The target is a putative toxin-antitoxin system toxin component of the PIN family, from Candidatus Gottesmanbacteria, and the sequence shown may be one domain of it.

Target: MKIVFNASVLFSAFRSSKGGSRKLLTLLKKKQLQGMISEVILDETLKHADKIPMDRERLKGEIEKYFPKILPAPEKQHVEGYKNRMLDPGDAHLFATCQEAKATYLVSLDKHHVLSLNGKIKGIIILSPKQLLEIMRKYS

Starting minibinder: SKLLEALEKKHIEHDTQAIVDKQQLDGLIAKGAPEADIAETKSNYEYAAVERDEYKAKVDAYKRAHGIPLN

Backbone model:
């Protein structure tokens, strides 16, 4: 199970000591999930560091403990191929990353722009942290 | 048993999609979303549920043929 993490999930996990996103970090540390992020996802997460009680360099170090290999930014041509299928063109990189990494799962908290695309992007299962935890409980 | 692992992976993928689709469908109905969105999500759910059941049957058939418990 290869899972791309949206920045919204990382932000939630590091802002709060509780909740579904934080539980996913525990499963990553236990190697019960194969979680993936790109350089673009990392940068998006770090842009919100002022709202997390942790400086940017420390936050980057913490993220790298859970994602020891950061994927490169996806190819520009793959990103462009998704832009017209997005409600927010700034989300196209998530789907290009899934394609390049051969990840069939994308986890997000963005109900309006990302979760709403469920069933519209063939080959990618888009789900919330709560839904992912539900699947993990059922099949673990 | 690489075949069993591949069948189980497909079963889980389709069940996951069915669960996500069902929850989305219930949410769209509850908020009175456009009929076209409800119909599309219902179709996606029904397709995923059929595929889930078909792969479950394939997993069970493989397990029976090889003396593996169905639990």
């Amino acid at each position: 199970m290869k899972i791309v993490f949206n920045a919204s999930v990382l932000f939630s996990a590091f802002r709060s000591s509780k909740g579904g996103s934080r539980k996913l970090l525990t499963l990553l540390k236990k190697k019960q999930l194969q979680g993936m992020i790109s350089e673009v996802i990392l940068d998006e997460t770090l842009k919100h560091a002022d709202k997390i009680p942790m400086d940017r360099e420390r936050l980057k170090g913490e993220i790298e403990k859970y994602f020891p290999k950061i994927l490169p930014a996806p190819e520009k041509q793959h990103v462009e191929g998704y832009k017209n299928r997005m409600l927010d063109p700034g989300d196209a990189h998530l789907f290009a990353t899934c394609q390049e990494a051969k990840a069939t799962y994308l986890v997000s908290l963005d109900k309006h722009h990302v979760l709403s695309l469920n069933g519209k992007i063939k080959g990618i299962i888009i789900l919330s942290p709560k839904q992912l935890l539900e699947i993990m409980r059922k099949y673990s | 048993s690489k075949l069993l692992e591949a069948l189980e992976k497909k079963h889980i993928e389709h069940d996951t999609q069915a669960i996500v689709d069902k929850q989305q469908l219930d949410g769209l109905i509850a908020k009175g979303a456009p009929e076209a969105d409800i119909a599309e999500t219902k179709s996606n759910y029904e397709y995923a549920a059929v595929e889930r059941d078909e792969y479950k049957a394939k997993v069970d058939a493989y397990k029976r043929a090889h003396g593996i418990p169905l639990n």

Every structure and outcome here is a computational prediction, and none comes from an assay.

Gln23Lys: a worse binder, by prediction. In the template, the best design so far, Gln23 sits on the binder's first helix and hydrogen-bonds to Gln131 and Glu134 on a target helix. Lysine might seem a natural partner for the glutamate, but the variant cannot be placed reliably on the target. An amide both donates and accepts hydrogen bonds, whereas lysine only donates, so the site may depend on that versatility at glutamine's reach.

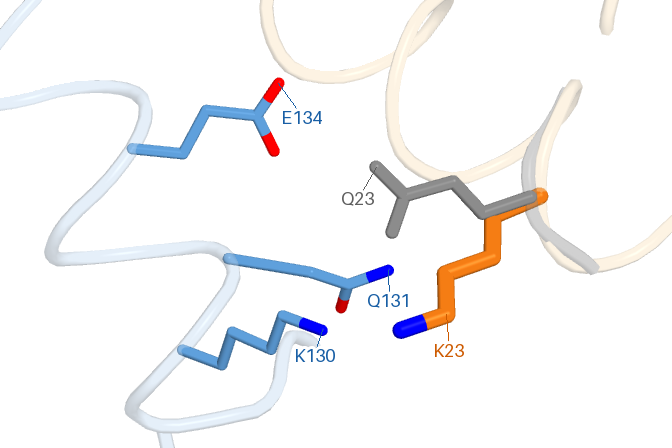
Gln23Lys beside target Lys130, Gln131 and Glu134, with the old side chain in gray, the new one in orange and the target's residues in blue. In every panel, a dashed line is a polar contact in that particular model; the discussion ignores those that don't recur across predictions.

On this prediction, Asp15Met would make binding much weaker. Asp15, also on the first helix, forms a salt bridge with the target's Lys138 and both touches and hydrogen-bonds to its Tyr139. With methionine, no dependable arrangement of the complex emerges. A greasy, uncharged side chain could lie against the tyrosine ring, but it is unlikely to replace the polar pairings of the carboxylate.

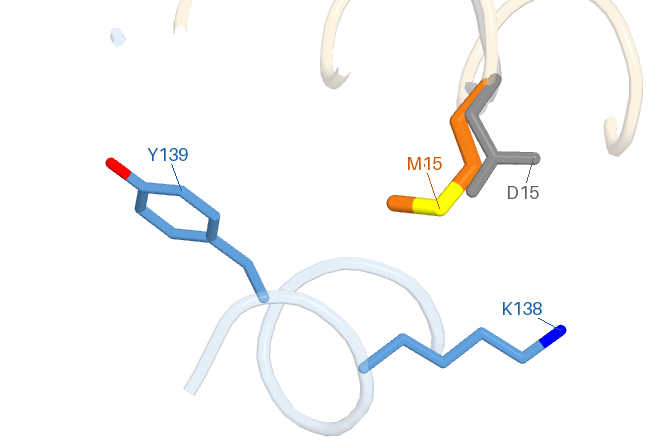
Asp15Met with target Lys138 and Tyr139.

Binding to the target under Gln24Glu is predicted to be impaired. The binder's Gln24 hydrogen-bonds to Asn118 in a target loop, and the variant's position on the target is uncertain. Glutamate keeps the shape of glutamine but gains a charge and loses the ability to donate a hydrogen bond, either of which could disturb this pairing.

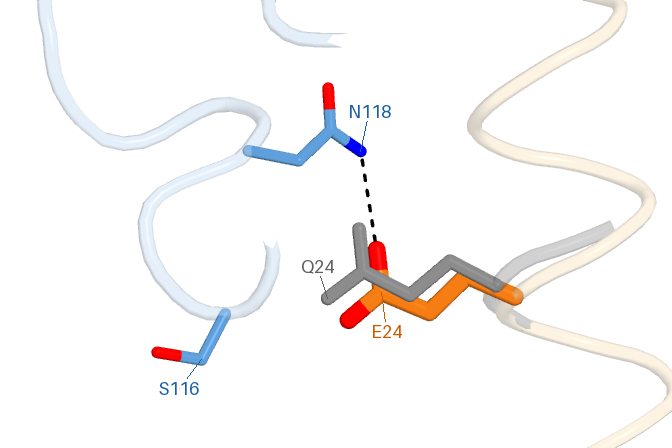
Gln24Glu with target Ser116 and Asn118.

With Thr16Ile/Ile19His, modelled binding to the target drops. On the first helix, Thr16 rests against the target's Tyr105 and Ile135, and Ile19 also meets Ile135. The new Ile16 extends its contacts to target Ile125 and Tyr139, while His19 stays against Ile135 and adds a hydrogen bond to target Glu134. Elsewhere, binder His11 leaves Tyr139, and binder Glu40 loses its salt bridge with target Lys120. The local gains evidently do not add up to a better fit, though neither swap can be blamed individually.

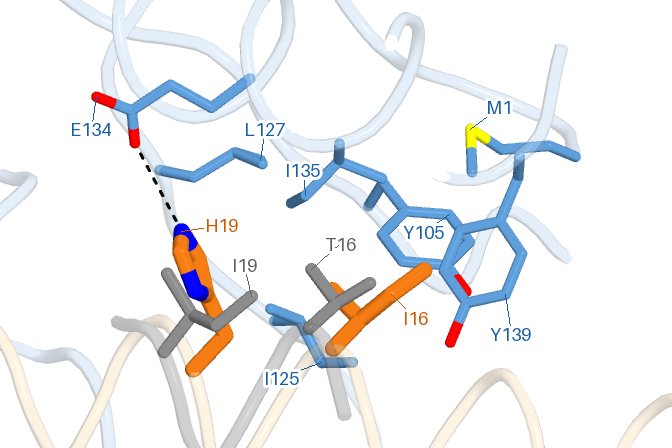
Thr16Ile/Ile19His among target residues including Tyr105, Ile125, Glu134, Ile135 and Tyr139.

If His14Asn goes ahead, the template is expected to be roughly matched as a binder. Position 14 lies on the first helix, but neither side chain makes lasting contact with the target. Binder His11 again parts from target Tyr139, this time at no evident cost, which suggests that this contact is dispensable. The template keeps His14.

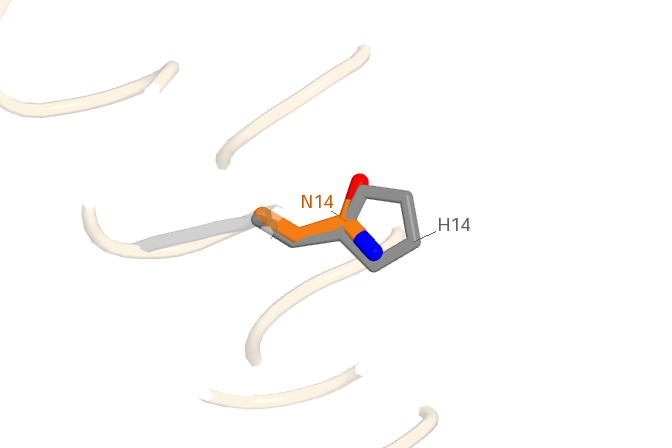
His14Asn, with no target residue close enough to be drawn.

Asn44His: a far worse binder in the model. Asn44, on the binder's second helix, only grazes Gly119 in a target loop, yet the variant has no trustworthy placement. A bulkier ring might crowd the loop's backbone, but so faint a contact does not explain so large an effect.

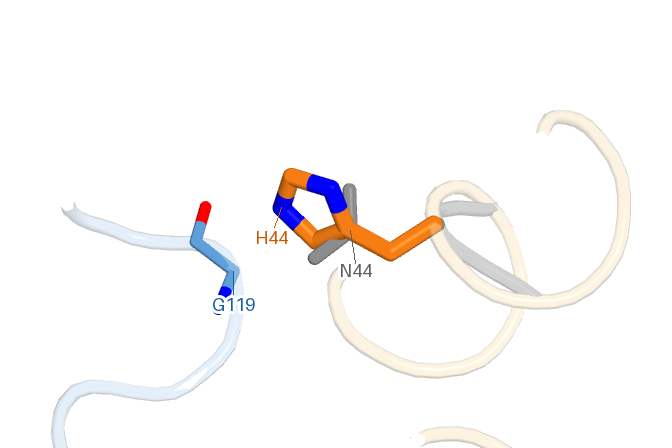
Asn44His, laid onto the earlier design's pose, with target Gly119.

On this prediction, Asp21Val would make binding stronger. Asp21, on the first helix, hydrogen-bonds to the target's Asn118, which valine merely brushes. Binder Val20 gains contact with Leu127 on a target strand, while the His11 contact and the Glu40 salt bridge disappear from the binder's interface. Charged groups are costly to strip of water, so removing this one may be worth more than its hydrogen bond, and the helix may settle better against the strand. The variant becomes the template.

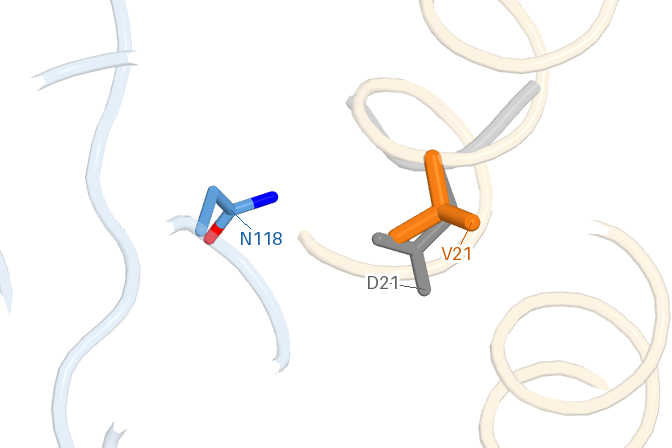
Asp21Val with target Asn118.

Binding to the target under Lys31Glu/Ala48Ser is predicted to improve. Position 31 is on the first helix and position 48 on the second, and neither holds a steady target contact before or after. Binder Glu40 recovers its salt bridge with target Lys120, while binder Glu13 and Thr16 lose touch with target Tyr105. A more negative binder might suit this lysine-rich target, but the contacts give no clear explanation, and the credit cannot be divided. Both swaps enter the template.

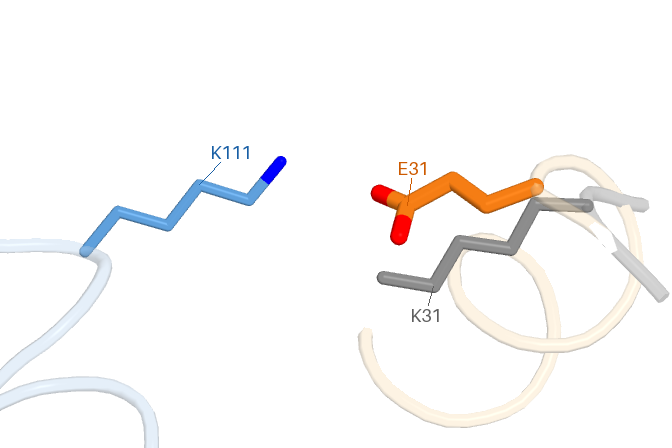
Lys31Glu with target Lys111.

With Asp15Glu/Val21Ile, binding to the target falls, according to the model. Glu15 preserves the salt bridge to target Lys138 and the hydrogen bond to Tyr139. Val21 rests against target Asn118 in this template, whereas Ile21 only skims that residue and Gly119. Binder Thr16 gains contact with target Tyr105 and Ile125, and the Glu40 salt bridge opens. Each swap adds a carbon, which may nudge the helix out of place, but either one could be responsible.

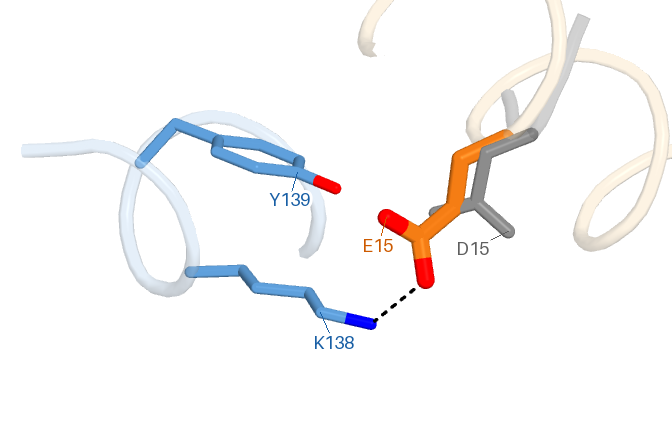
Asp15Glu with target Lys138 and Tyr139.

If Ile12Trp/Gln23Ser goes ahead, the template is expected to remain by far the better binder. The swaps fall at opposite ends of the first helix's binding face, where Ile12 leans on target Tyr139 and Gln23 bonds to target Gln131 and Glu134. The variant finds no convincing way to sit on the target. Tryptophan may be too large for its place and serine too short to reach its partners, though this trial cannot separate the two.

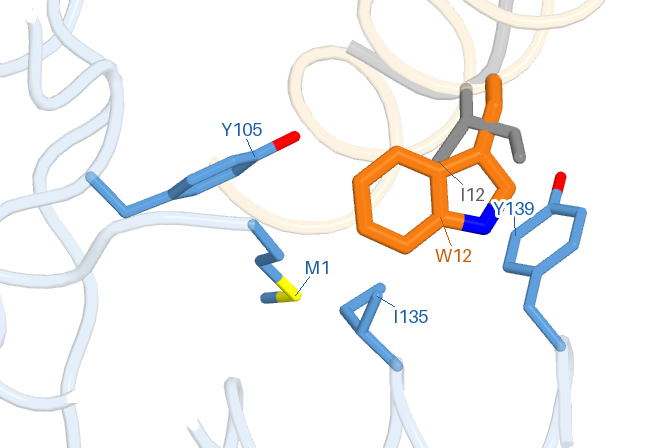
Ile12Trp with target Met1, Tyr105, Ile135 and Tyr139.

Ile12Val: essentially no change in predicted binding. Valine lies against the target's Tyr139 just as isoleucine does. A modest branched hydrophobic side chain seems sufficient here, with isoleucine's extra carbon contributing little. The template retains Ile12.

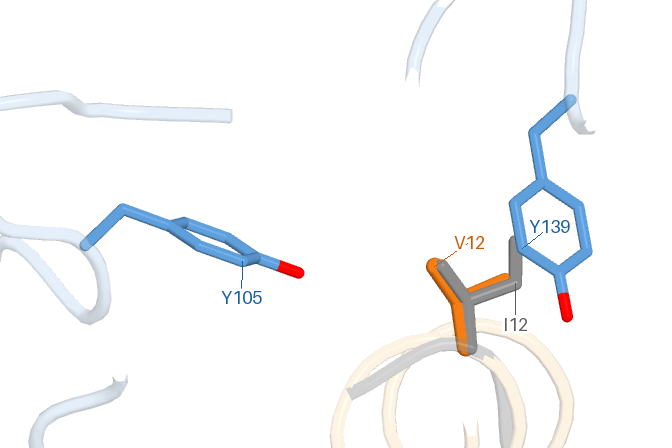
Ile12Val with target Tyr105 and Tyr139.

On this prediction, Ile19Leu would make binding weaker. Leucine maintains the contact with target Ile135 and also reaches target Glu134, while binder Thr16 regains target Tyr105. These additions do not account for the decline. Since the two side chains are isomers, shape is the likely cause: isoleucine branches next to the backbone and may fit more snugly against the target helix.

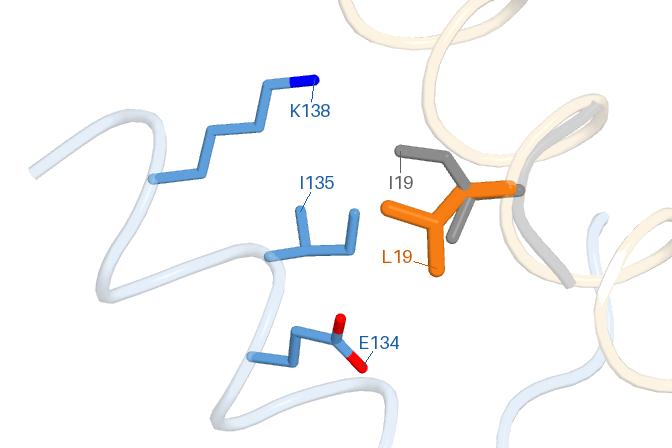
Ile19Leu with target Glu134, Ile135 and Lys138.

Binding to the target under Glu13Ser/Asp15Asn is predicted to be severely impaired. Glu13, on the first helix, lies across the target's Thr104 and Ile125, whereas serine makes only glancing contact with these and Tyr105. Asn15 keeps the hydrogen bond to target Tyr139 but cannot form the salt bridge with Lys138. The Glu40 salt bridge also goes, and new contacts from binder Thr16 and Ile19 do not compensate. Reduced surface coverage and lost charge pairing may both contribute.

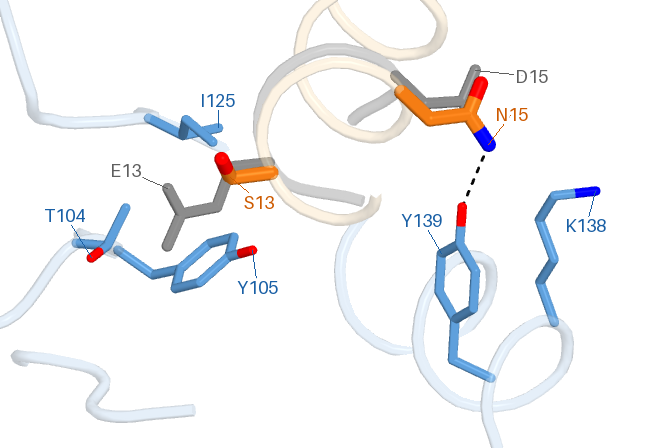
Glu13Ser/Asp15Asn with target Thr104, Tyr105, Ile125, Lys138 and Tyr139.

With Glu13Tyr, modelled binding to the target rises sharply. Tyrosine meets the same target residues as glutamate, Thr104 in a loop and Ile125 on a strand, and binder Thr16 now settles against target Tyr105 and Ile125. A broad aromatic ring probably covers this largely nonpolar patch better than a carboxylate, which prefers water. The Thr16 contacts also appear in poorer variants, so the ring itself is the likelier source of the gain. Tyr13 joins the template.

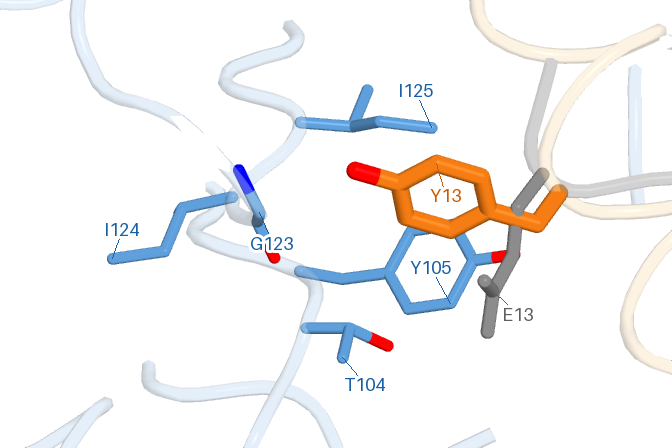
Glu13Tyr with target Thr104, Tyr105, Gly123, Ile124 and Ile125.

If Gln17Lys goes ahead, the template is predicted to be much the better binder. Gln17, midway along the first helix, touches target Ile125 and hydrogen-bonds to target Asn118. Lysine keeps the nonpolar contact but loses the bond, and target Leu127 now meets binder Thr16 instead of Val20. The amide seems to hold the helix in register, and a positive charge may also be unwelcome near the loop that carries target Lys120.

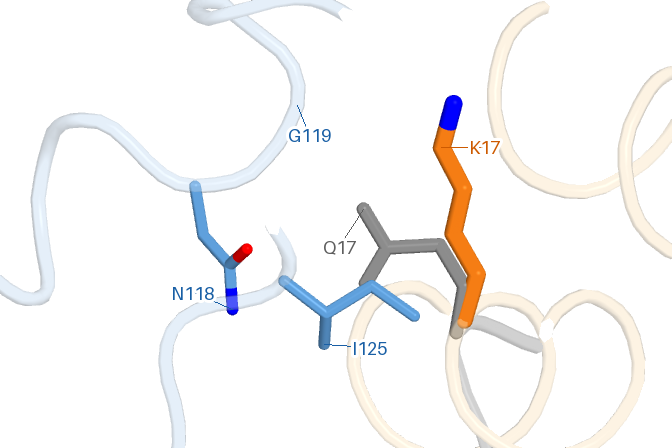
Gln17Lys with target Asn118, Gly119 and Ile125.

Val20Leu: a worse binder, as computed. Both side chains sit against the target's Leu127 and Gln131, but with leucine the neighbouring contacts loosen. Binder Thr16 leaves target Tyr105, binder Ile19 leaves target Ile135, and binder Gln23 loses its hydrogen bond to target Glu134. The larger side chain appears to act as a wedge, propping the helix away from the surface.

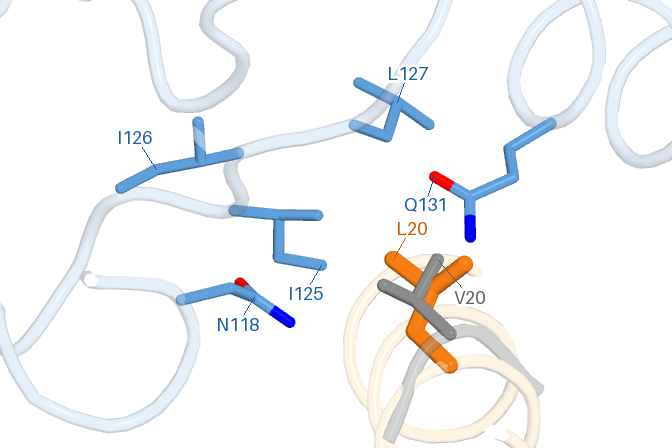
Val20Leu with target Asn118, Ile125, Ile126, Leu127 and Gln131.

On this prediction, Asp15Asn alone would make binding weaker. Asparagine still hydrogen-bonds to target Tyr139, but it gives up the close packing with that residue and the salt bridge with Lys138. Binder Ile19 comes into contact with the lysine without making good the loss. Because asparagine is almost the same size as aspartate, the comparison points to the value of the negative charge.

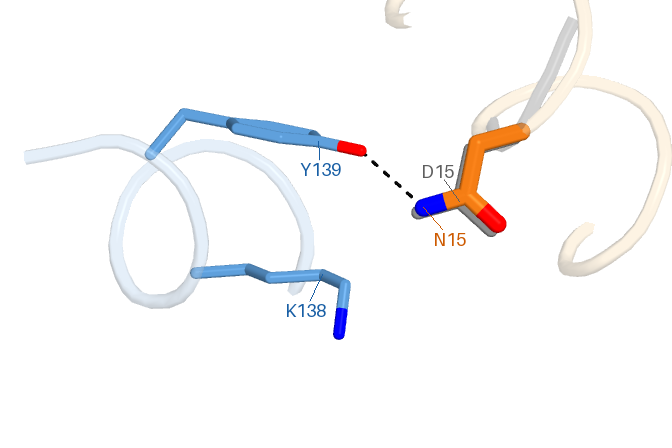
Asp15Asn with target Lys138 and Tyr139.

Binding to the target under Asp15Gln is predicted to be greatly impaired. Glutamine both touches and hydrogen-bonds to target Tyr139, yet it makes no salt bridge with Lys138. Satisfying the tyrosine is apparently not enough. The larger drop than with asparagine suggests that extra length carries a cost of its own, which would also fit the earlier results with methionine and glutamate.

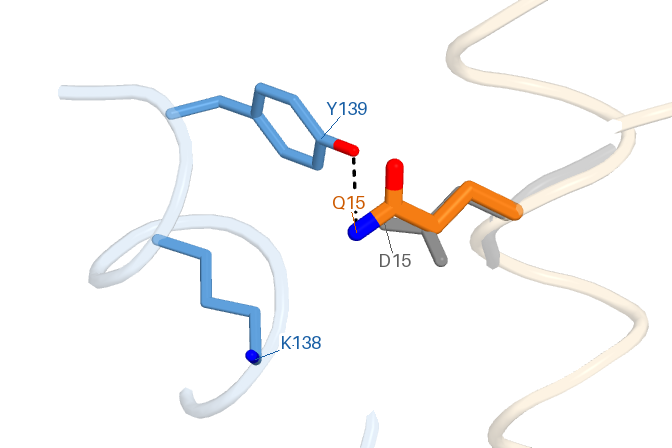
Asp15Gln with target Lys138 and Tyr139.

The best design overall carries Glu13Tyr/Asp21Val/Lys31Glu/Ala48Ser. It is predicted to bind far better than the starting design, and its interface is modelled with confidence.

Final design: SKLLEALEKKHIYHDTQAIVVKQQLDGLIAEGAPEADIAETKSNYEYSAVERDEYKAKVDAYKRAHGIPLN

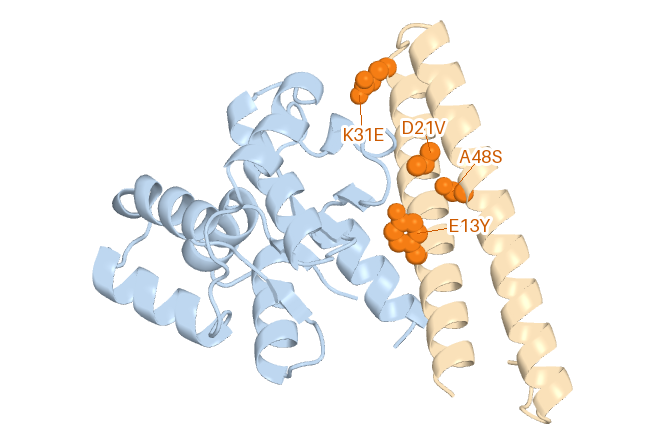
The whole final complex, with the target in pale blue, the binder in pale orange and the side chains that differ from the start as orange spheres.

For this target, the predictions favor a single helix face that covers a nonpolar patch and makes well-fitted polar contacts around it. On the binder, that means tyrosine at 13 over target Thr104 and Ile125, and isoleucine or valine at 12 against target Tyr139. In the middle, the favored design keeps Thr16 against target Tyr105, Ile125 and Ile135, Ile19 against Ile135, and a compact Val20 against Leu127 and Gln131. Around these, the predictions favor aspartate at 15 for target Lys138 and Tyr139, glutamines at 17 and 24 for target Asn118, and glutamine at 23 for target Gln131 and Glu134. Valine is preferred to aspartate at 21, and Glu31 and Ser48 help as a pair for reasons that remain unclear.

The same predictions argue against neutralizing Asp15, putting charged residues in place of the interface glutamines, using leucine at 19 or 20, or introducing histidine at 44. Added contacts are no guarantee of stronger predicted binding, and what seems to count is how well each side chain's shape and charge suit the surface opposite it.